Reading an antibody interface with a LuxR-family regulator

The surface this antibody covers is mostly helical and rich in positive charge, with lysines and arginines lying alongside a tryptophan, a histidine and several small polar residues. It belongs to a LuxR-family transcriptional regulator from Bacillota. Every structure and binding outcome here is a computed prediction, and none has been measured.

The target sequence is: MPSGAAPVPFSLPPGVAEKLTPREREVLELMLEWLDDAEIAKRLYISIGTAKTHRWNIYRKLGVSNLRELLAKLGR

The starting antibody Fv is: VH: QVQLQQWGAGLLKPSETLSLTCAVYGVSISDTFWEWIRQPPGKGLEWIGEIYHDGSTNYNPSLKSRVTISVDTSKNQFSLKLSSVTAADTAVYYCARESADSSGSGFVFIDIWGQGTMVTVSS VL: DIQMTQSPSSLSASVGDRVTITCRASQSIDGLLNWYQQKPGKAPKLLIYAASKLQSGVPSRFSGSGSGTDFTLTISSLQPEDFATYYCQQNLEPPVTFGQGTKLEIK

Computed backbone of the complex, before any changes:
Amino acid sequence: MPSGAAPVPFSLPPGVAEKLTPREREVLELMLEWLDDAEIAKRLYISIGTAKTHRWNIYRKLGVSNLRELLAKLGR
Amino acid sequence: QVQLQQWGAGLLKPSETLSLTCAVYGVSISDTFWEWIRQPPGKGLEWIGEIYHDGSTNYNPSLKSRVTISVDTSKNQFSLKLSSVTAADTAVYYCARESADSSGSGFVFIDIWGQGTMVTVSS
Amino acid sequence: DIQMTQSPSSLSASVGDRVTITCRASQSIDGLLNWYQQKPGKAPKLLIYAASKLQSGVPSRFSGSGSGTDFTLTISSLQPEDFATYYCQQNLEPPVTFGQGTKLEIK
Repeated sequence: MPSGAAPVPFSLPPGVAEKLTPREREVLELMLEWLDDAEIAKRLYISIGTAKTHRWNIYRKLGVSNLRELLAKLGR
Repeated sequence: QVQLQQWGAGLLKPSETLSLTCAVYGVSISDTFWEWIRQPPGKGLEWIGEIYHDGSTNYNPSLKSRVTISVDTSKNQFSLKLSSVTAADTAVYYCARESADSSGSGFVFIDIWGQGTMVTVSS
Repeated sequence: DIQMTQSPSSLSASVGDRVTITCRASQSIDGLLNWYQQKPGKAPKLLIYAASKLQSGVPSRFSGSGSGTDFTLTISSLQPEDFATYYCQQNLEPPVTFGQGTKLEIK
């Protein structure tokens, strides 16, 4: 990691970040902070439906069905 | 123009393995999901599963023990195998492409379908 | 699994009629619902996504509405080419599930 770069708030296993769109990575970060879809929607200035869409796309791309499985896949 | 063309054996005996291939024309297999969906004669649609271009899969739990979906990016093809078939597996099988809304909203839908392959499992 | 129930199962109507088909989800899917049209011997065709967004190339007589659990597909003035079977599909969580279909027949 370059010493002059800002700290990364969290890190993902190799290959996970590459599957996700920039918006999906933002949503994932907030999911890992335990925000629900309404809180994510408020934080990102999107509809709750849009937040749920991003959550679903994250789950499918990572082969998981819920937050518990997601945390396990990420070693959390 | 994006097109999907599918093929495979249409008549099977019980206990055999159904094997279908879908070729993608007009685009490379890419950052979307590629779907398999079936429809028994005179009945509705049942989702079988999907594959991402990196080989990651999601399967319908009702079929998961018997289903394998694979992708060959060098041939621009993806495939379905369904093992231990019975008469209940008789259906038209479709391959399809999932696409996302261009607005960046993340909304997805199935916009391109193959022509369908009728698979009959003899009794 | 999220179950999708369509109503009615079949419907007879005349050219020019306003037709309404409903779809109910077993739990809230917010607005994550797509509508498809299927003609005999053909693959389904996407009409509407995200409950109300019209797919490119689909005539404006088709519209969708609803959120939560109750959704509606409306054809404002039925045309001869609209006689088909219609399916709703939820896209909130796996497994992807479809309604059982509504067959729209000529009266």

Antibody residues carry H: for the heavy chain or L: for the light, numbered sequentially along each chain. Target residues have no prefix. Each trial modifies the best design so far, the incumbent, and is compared with it.

In which direction do H:Y52F and H:G104D push binding? Upward, by prediction, and this variant becomes the incumbent. In CDR-H2, the ring at H:52 sheds its hydroxyl and rests against K19 as well as K61, plausibly suiting the hydrocarbon stems of these lysines. In CDR-H3, glycine only grazes H54, whereas the aspartate hydrogen-bonds to it through its own backbone. Either replacement could supply the gain.

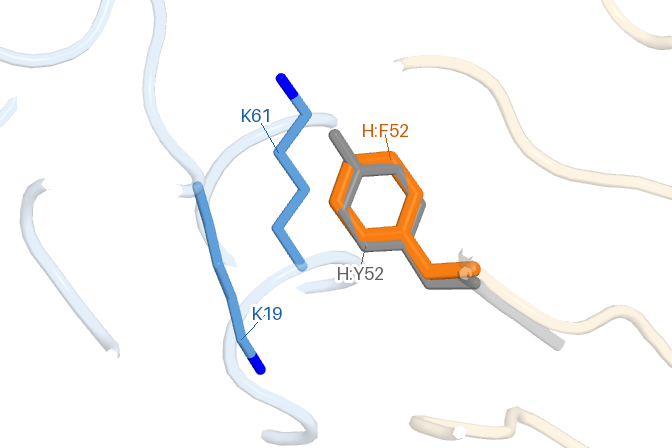
H:Y52F beside K19 and K61, with the old side chain gray, the new one orange and target residues blue. Here and below, any dashes link polar atoms that lie close in one sampled model; the text goes by what most predictions agree on, which may be fewer bonds.

Suppose we claim that H:N58D with H:G106D impairs recognition. Is that true? Yes, predicted recognition is greatly impaired, and the incumbent stays. H:N58 in CDR-H2 normally hydrogen-bonds to the backbone of R60, and the backbone of H:G106 in CDR-H3 bonds to N57. The variant cannot be placed reliably on the target, so we have no new contacts to read. Evidently a positive surface does not welcome acids everywhere.

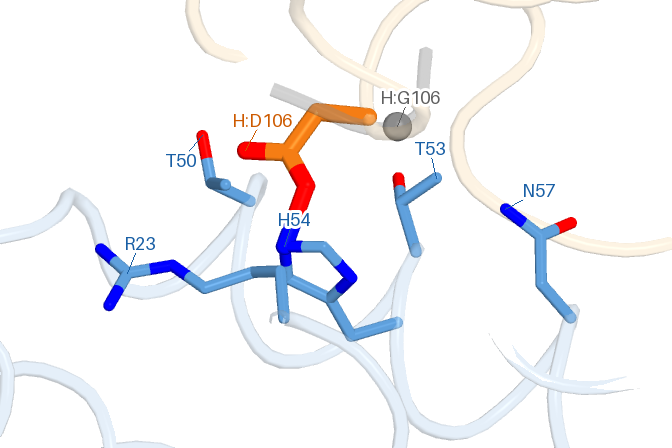
H:G106D with R23, T50, T53, H54 and N57.

How would you characterise the outcome of H:N58W? Predicted binding is about unchanged, so we keep the incumbent. Tryptophan, which like asparagine has an NH to donate, preserves the bond to the R60 backbone and also lies against R60, G63 and V64. CDR-H3 gains hydrogen bonds to T21, R23 and H54, while H:S56 loses its bond to K19. A busier interface need not be a better one.

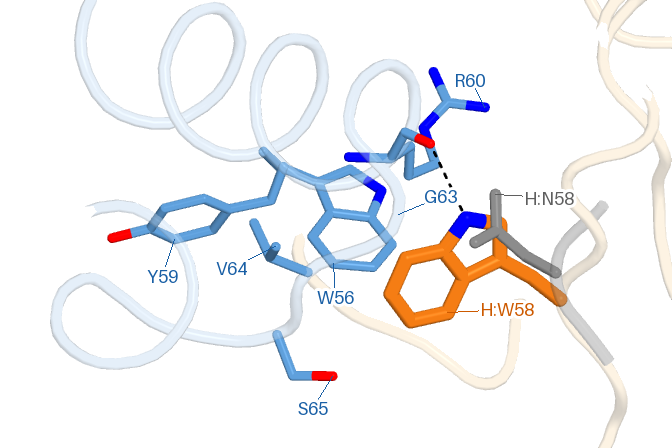
H:N58W among W56, Y59, R60, G63, V64 and S65.

Is binding diminished in the H:F33L variant? Yes, the prediction falls sharply, and phenylalanine stays. This CDR-H1 ring lies against both R60 and K61, while leucine reaches only R60. The bond from H:S56 to K19 also disappears. A broad, flat ring probably spans the neighboring long side chains in a way that leucine cannot.

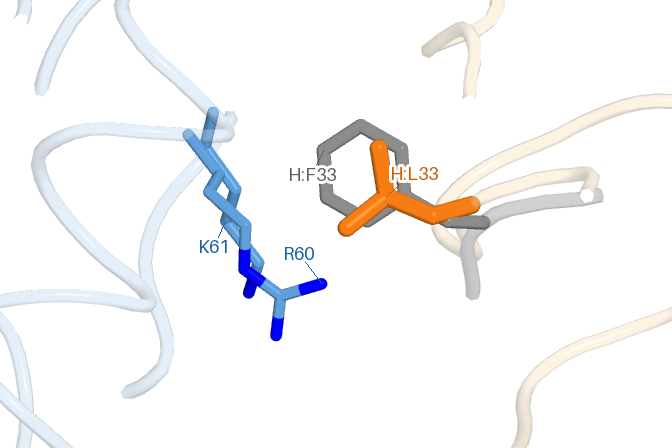
H:F33L beside R60 and K61.

Which way does H:N58D move binding on its own? Far downward in the prediction, so it is set aside. Again no trustworthy bound arrangement emerges. Aspartate lacks the donor that asparagine and tryptophan offer the R60 backbone, and it may bring negative charge up to a carbonyl oxygen. This replacement is enough to account for the earlier paired loss, leaving the effect of H:G106D unknown.

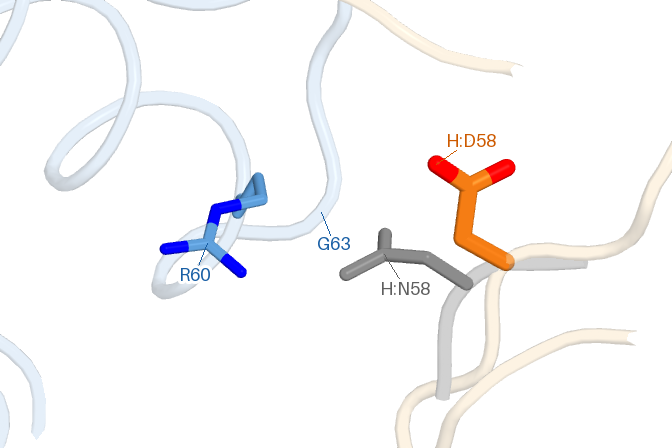
H:N58D with R60 and G63.

Would it be true to say that H:D104S with L:P94L impairs recognition? No, recognition is predicted to improve, and both enter the incumbent. Serine retains the backbone hydrogen bond to H54, which therefore needs no acidic side chain. In CDR-L3, proline contacts W56, while leucine reaches both W56 and R60. That wider nonpolar contact is an attractive explanation, though the trial does not separate the replacements.

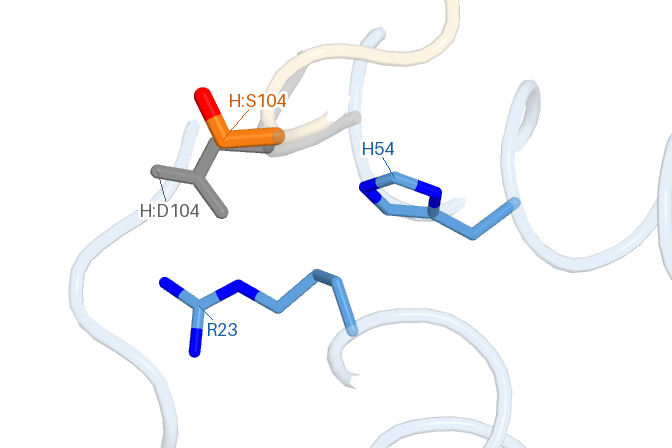
H:D104S near R23 and H54.

How should we describe the outcome of H:F107S with L:L94M? Modelled binding is impaired, and neither is kept. H:F107 in CDR-H3 covers G49, T50 and T53, but serine merely brushes T53. Methionine at L:94 meets W56 and R60 just as leucine does. The contacts point toward the missing ring, although methionine may carry a cost too.

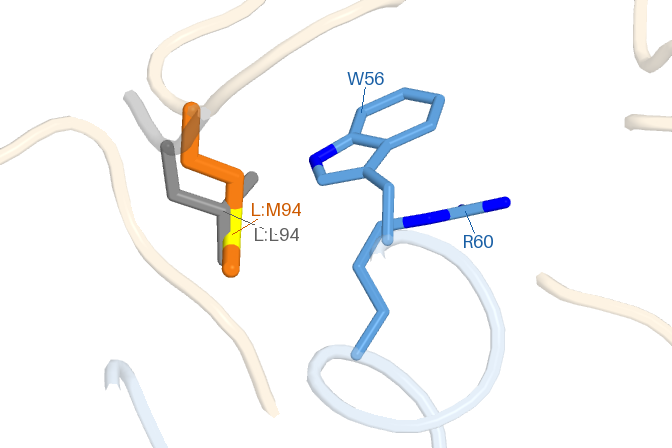
L:L94M beside W56 and R60.

Do H:F33I and H:S105N together diminish binding? Yes, severely by prediction, and the incumbent stands. Beforehand, H:F33 leans on R60 and K61, and H:S105 in CDR-H3 only skims T50, T53 and H54. Afterward, the antibody's placement is too uncertain to interpret. The leucine result makes the loss of the H:33 ring a reasonable suspect, without clearing the asparagine.

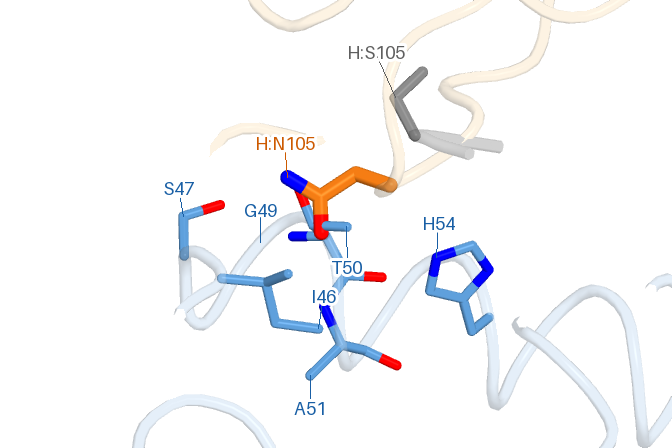
H:S105N, with the variant laid onto the earlier design's pose, near I46, S47, G49, T50, A51 and H54.

Where do H:F107L and L:D30N take binding? Steeply downward, as computed, so both are dropped. In the incumbent, H:F107 covers the patch around T53, and L:D30 in CDR-L1 forms a salt bridge with K52. The variant sits differently on the target, and neither new residue holds a consistent contact. Removing the ring and the charge together may release the anchors that orient this side of the antibody.

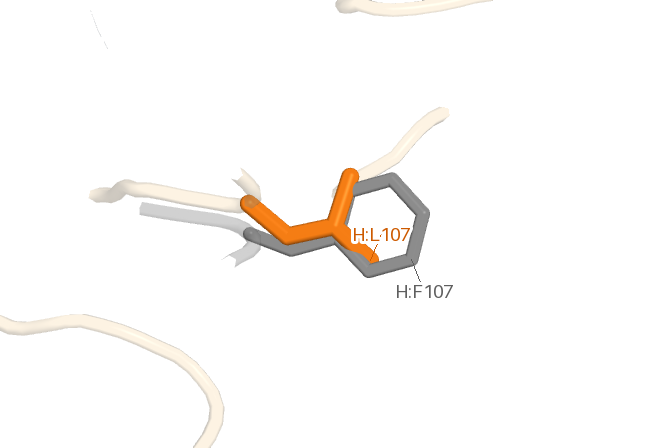
H:F107L, with the old binder laid onto the new pose and no target residue near enough to draw.

Consider the statement that H:F52W with H:E98T impairs recognition. Does it hold? It does in the prediction, and the incumbent remains. Tryptophan keeps the contacts with K19 and K61, but threonine in CDR-H3 gives up glutamate's salt bridge and scarcely reaches R60. The arginine instead pairs with H:E35 and hydrogen-bonds to L:N91, while H:F107 slips off G49. These new partners may be poor substitutes for H:E98, or the larger ring may fit less well.

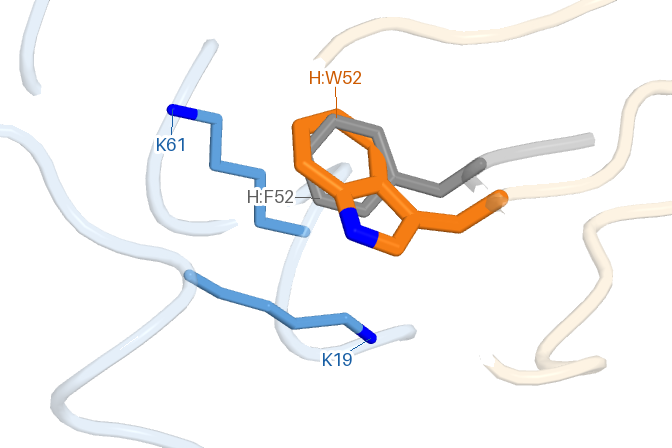
H:F52W beside K19 and K61.

What is the binding outcome of L:L32S? Binding is predicted to weaken, so leucine is retained. This CDR-L1 leucine makes only glancing contact with G49, K52 and T53, and serine actually adds a hydrogen bond to T53. Yet H:F107 loses its hold on G49 and T53. The leucine probably helps position that ring, so a residue can matter through the neighbor it supports.

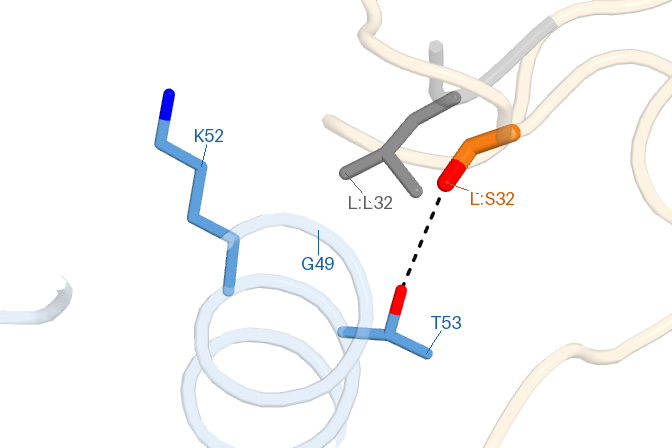
L:L32S with G49, K52 and T53.

Is binding reduced by H:F107Y? No, it is expected to stay about level, and the incumbent is unchanged. Tyrosine still rests on T53, though no longer on G49 or T50, and the backbone bond from H:S104 to H54 is lost. Alongside the serine and leucine variants at H:107, this suggests that an aromatic ring against T53 is the essential feature.

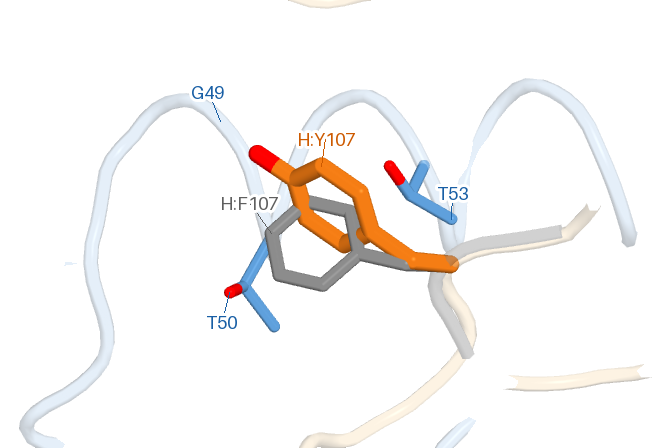
H:F107Y with G49, T50 and T53.

In which direction does L:E93M shift binding? Downward, by prediction, and it is not kept. Glutamate and methionine at this CDR-L3 position both make only slight contact with W56, so the contacts do not explain the loss. Longer-range attraction between the acid and the positive surface is one possibility.

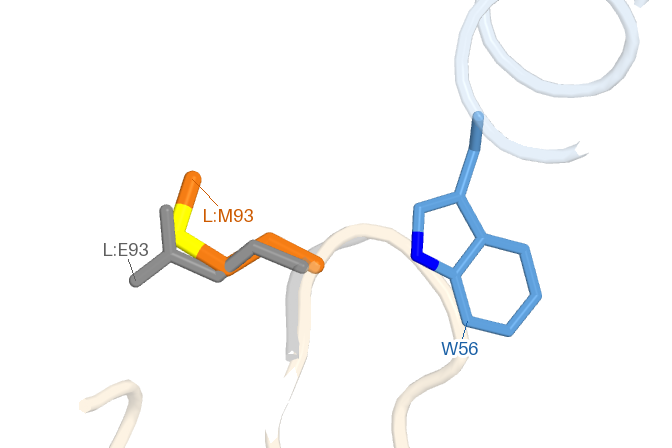
L:E93M near W56.

Is it true that L:L92D with L:E93G would impair recognition? Yes, modelled recognition worsens, and the incumbent holds. In CDR-L3, aspartate trades leucine's light touch on K52 and W56 for a salt bridge with K52, while glycine, like glutamate, hardly meets W56. The new bridge may not repay the cost of stripping water from its charges. Glycine may also loosen the loop, and the acid at L:93 is again missing.

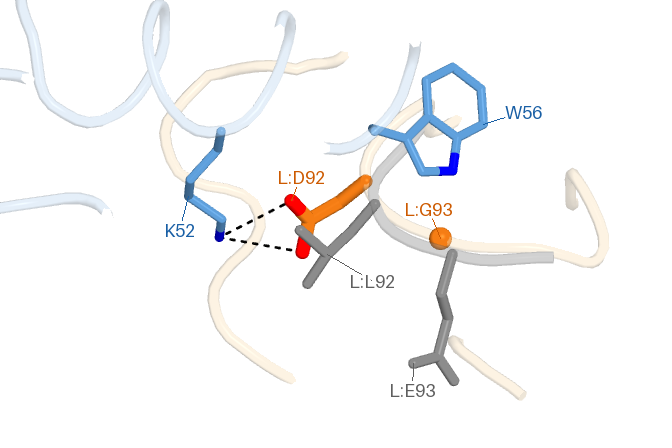
L:L92D and L:E93G with K52 and W56.

How would you sum up H:S56T? Predicted binding improves, and this variant becomes the incumbent. Both residues at this CDR-H2 position hydrogen-bond to K19, so the contacts show no reason for the gain. Threonine's branched side chain may hold the hydroxyl more steadily in place.

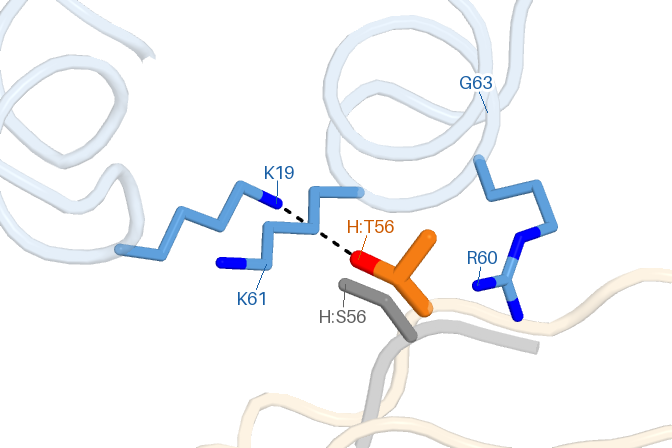
H:S56T with K19, R60, K61 and G63.

Is binding diminished when H:N58F accompanies H:S103N? Yes, the computed loss is large, and neither is adopted. Phenylalanine lies against R60 and G63, but its ring cannot donate the hydrogen bond to the R60 backbone. In CDR-H3, H:103 loses its faint contact with R23 and H54. The H:T56 bond to K19 and the contact of L:V96 with W56 also go. A missing donor fits the other H:58 results, although H:S103N may contribute.

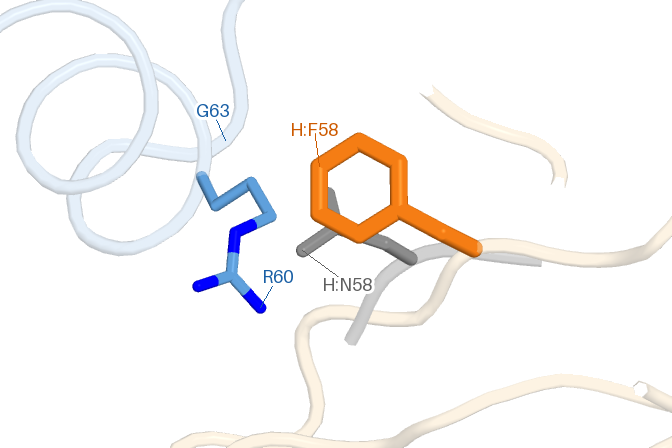
H:N58F beside R60 and G63.

Which way do H:F33L and L:V96I push binding? Far downward, according to the prediction, and the incumbent stays. Leucine again contacts R60 but misses K61, while isoleucine in CDR-L3 preserves valine's contact with W56. H:F33L alone causes a large predicted loss in an earlier incumbent, so it is the likely cause here.

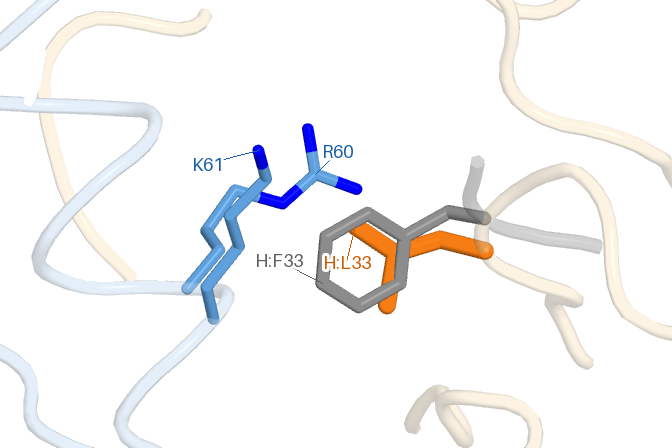
H:F33L with R60 and K61.

The best design of the series therefore carries H:Y52F, H:S56T, H:G104S and L:P94L relative to the start. It is predicted to bind far better than the starting antibody, with moderate confidence in the modelled interface.

Its sequence is: VH: QVQLQQWGAGLLKPSETLSLTCAVYGVSISDTFWEWIRQPPGKGLEWIGEIFHDGTTNYNPSLKSRVTISVDTSKNQFSLKLSSVTAADTAVYYCARESADSSSSGFVFIDIWGQGTMVTVSS VL: DIQMTQSPSSLSASVGDRVTITCRASQSIDGLLNWYQQKPGKAPKLLIYAASKLQSGVPSRFSGSGSGTDFTLTISSLQPEDFATYYCQQNLELPVTFGQGTKLEIK

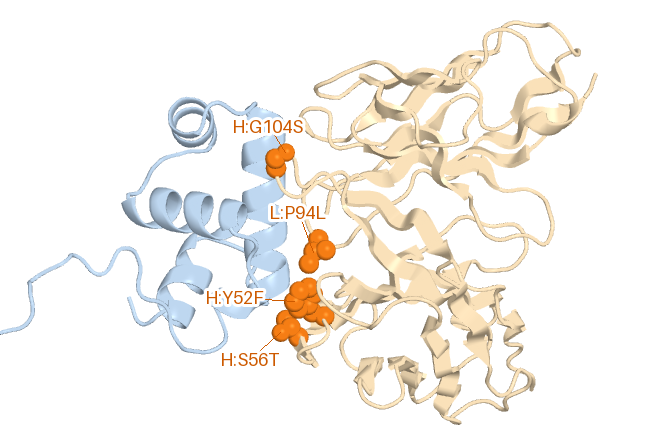
The whole final complex, with the target pale blue, the binder pale orange and the side chains that differ from the start as orange spheres.

What, then, does this target want from a binder? Around R60 and K61, the predictions favor an aromatic ring at H:33 and a neutral hydrogen-bond donor at H:58, with the acids H:E50 and H:E98 pairing with R60. At K19 they favor threonine at H:56, alongside phenylalanine at H:52 and the salt bridge from H:D54. W56 is met by the nonpolar side chains of L:L94, L:V96 and H:V108. Near T53, the preferred arrangement is an aromatic ring at H:107 with leucine at L:32, while L:D30 pairs with K52 and the backbone at H:104 and H:106 bonds to H54 and N57.

The predictions argue against leucine at H:33, aspartate at H:58, serine at L:32 and giving up the glutamate at L:93. Less directly, since the evidence comes from paired replacements, they discourage removing the H:107 ring or the acids at H:98 and L:30. Above all, they favor keeping rings, donors and charges where each has a suitable partner, because an added hydrogen bond or salt bridge may not repay what it displaces.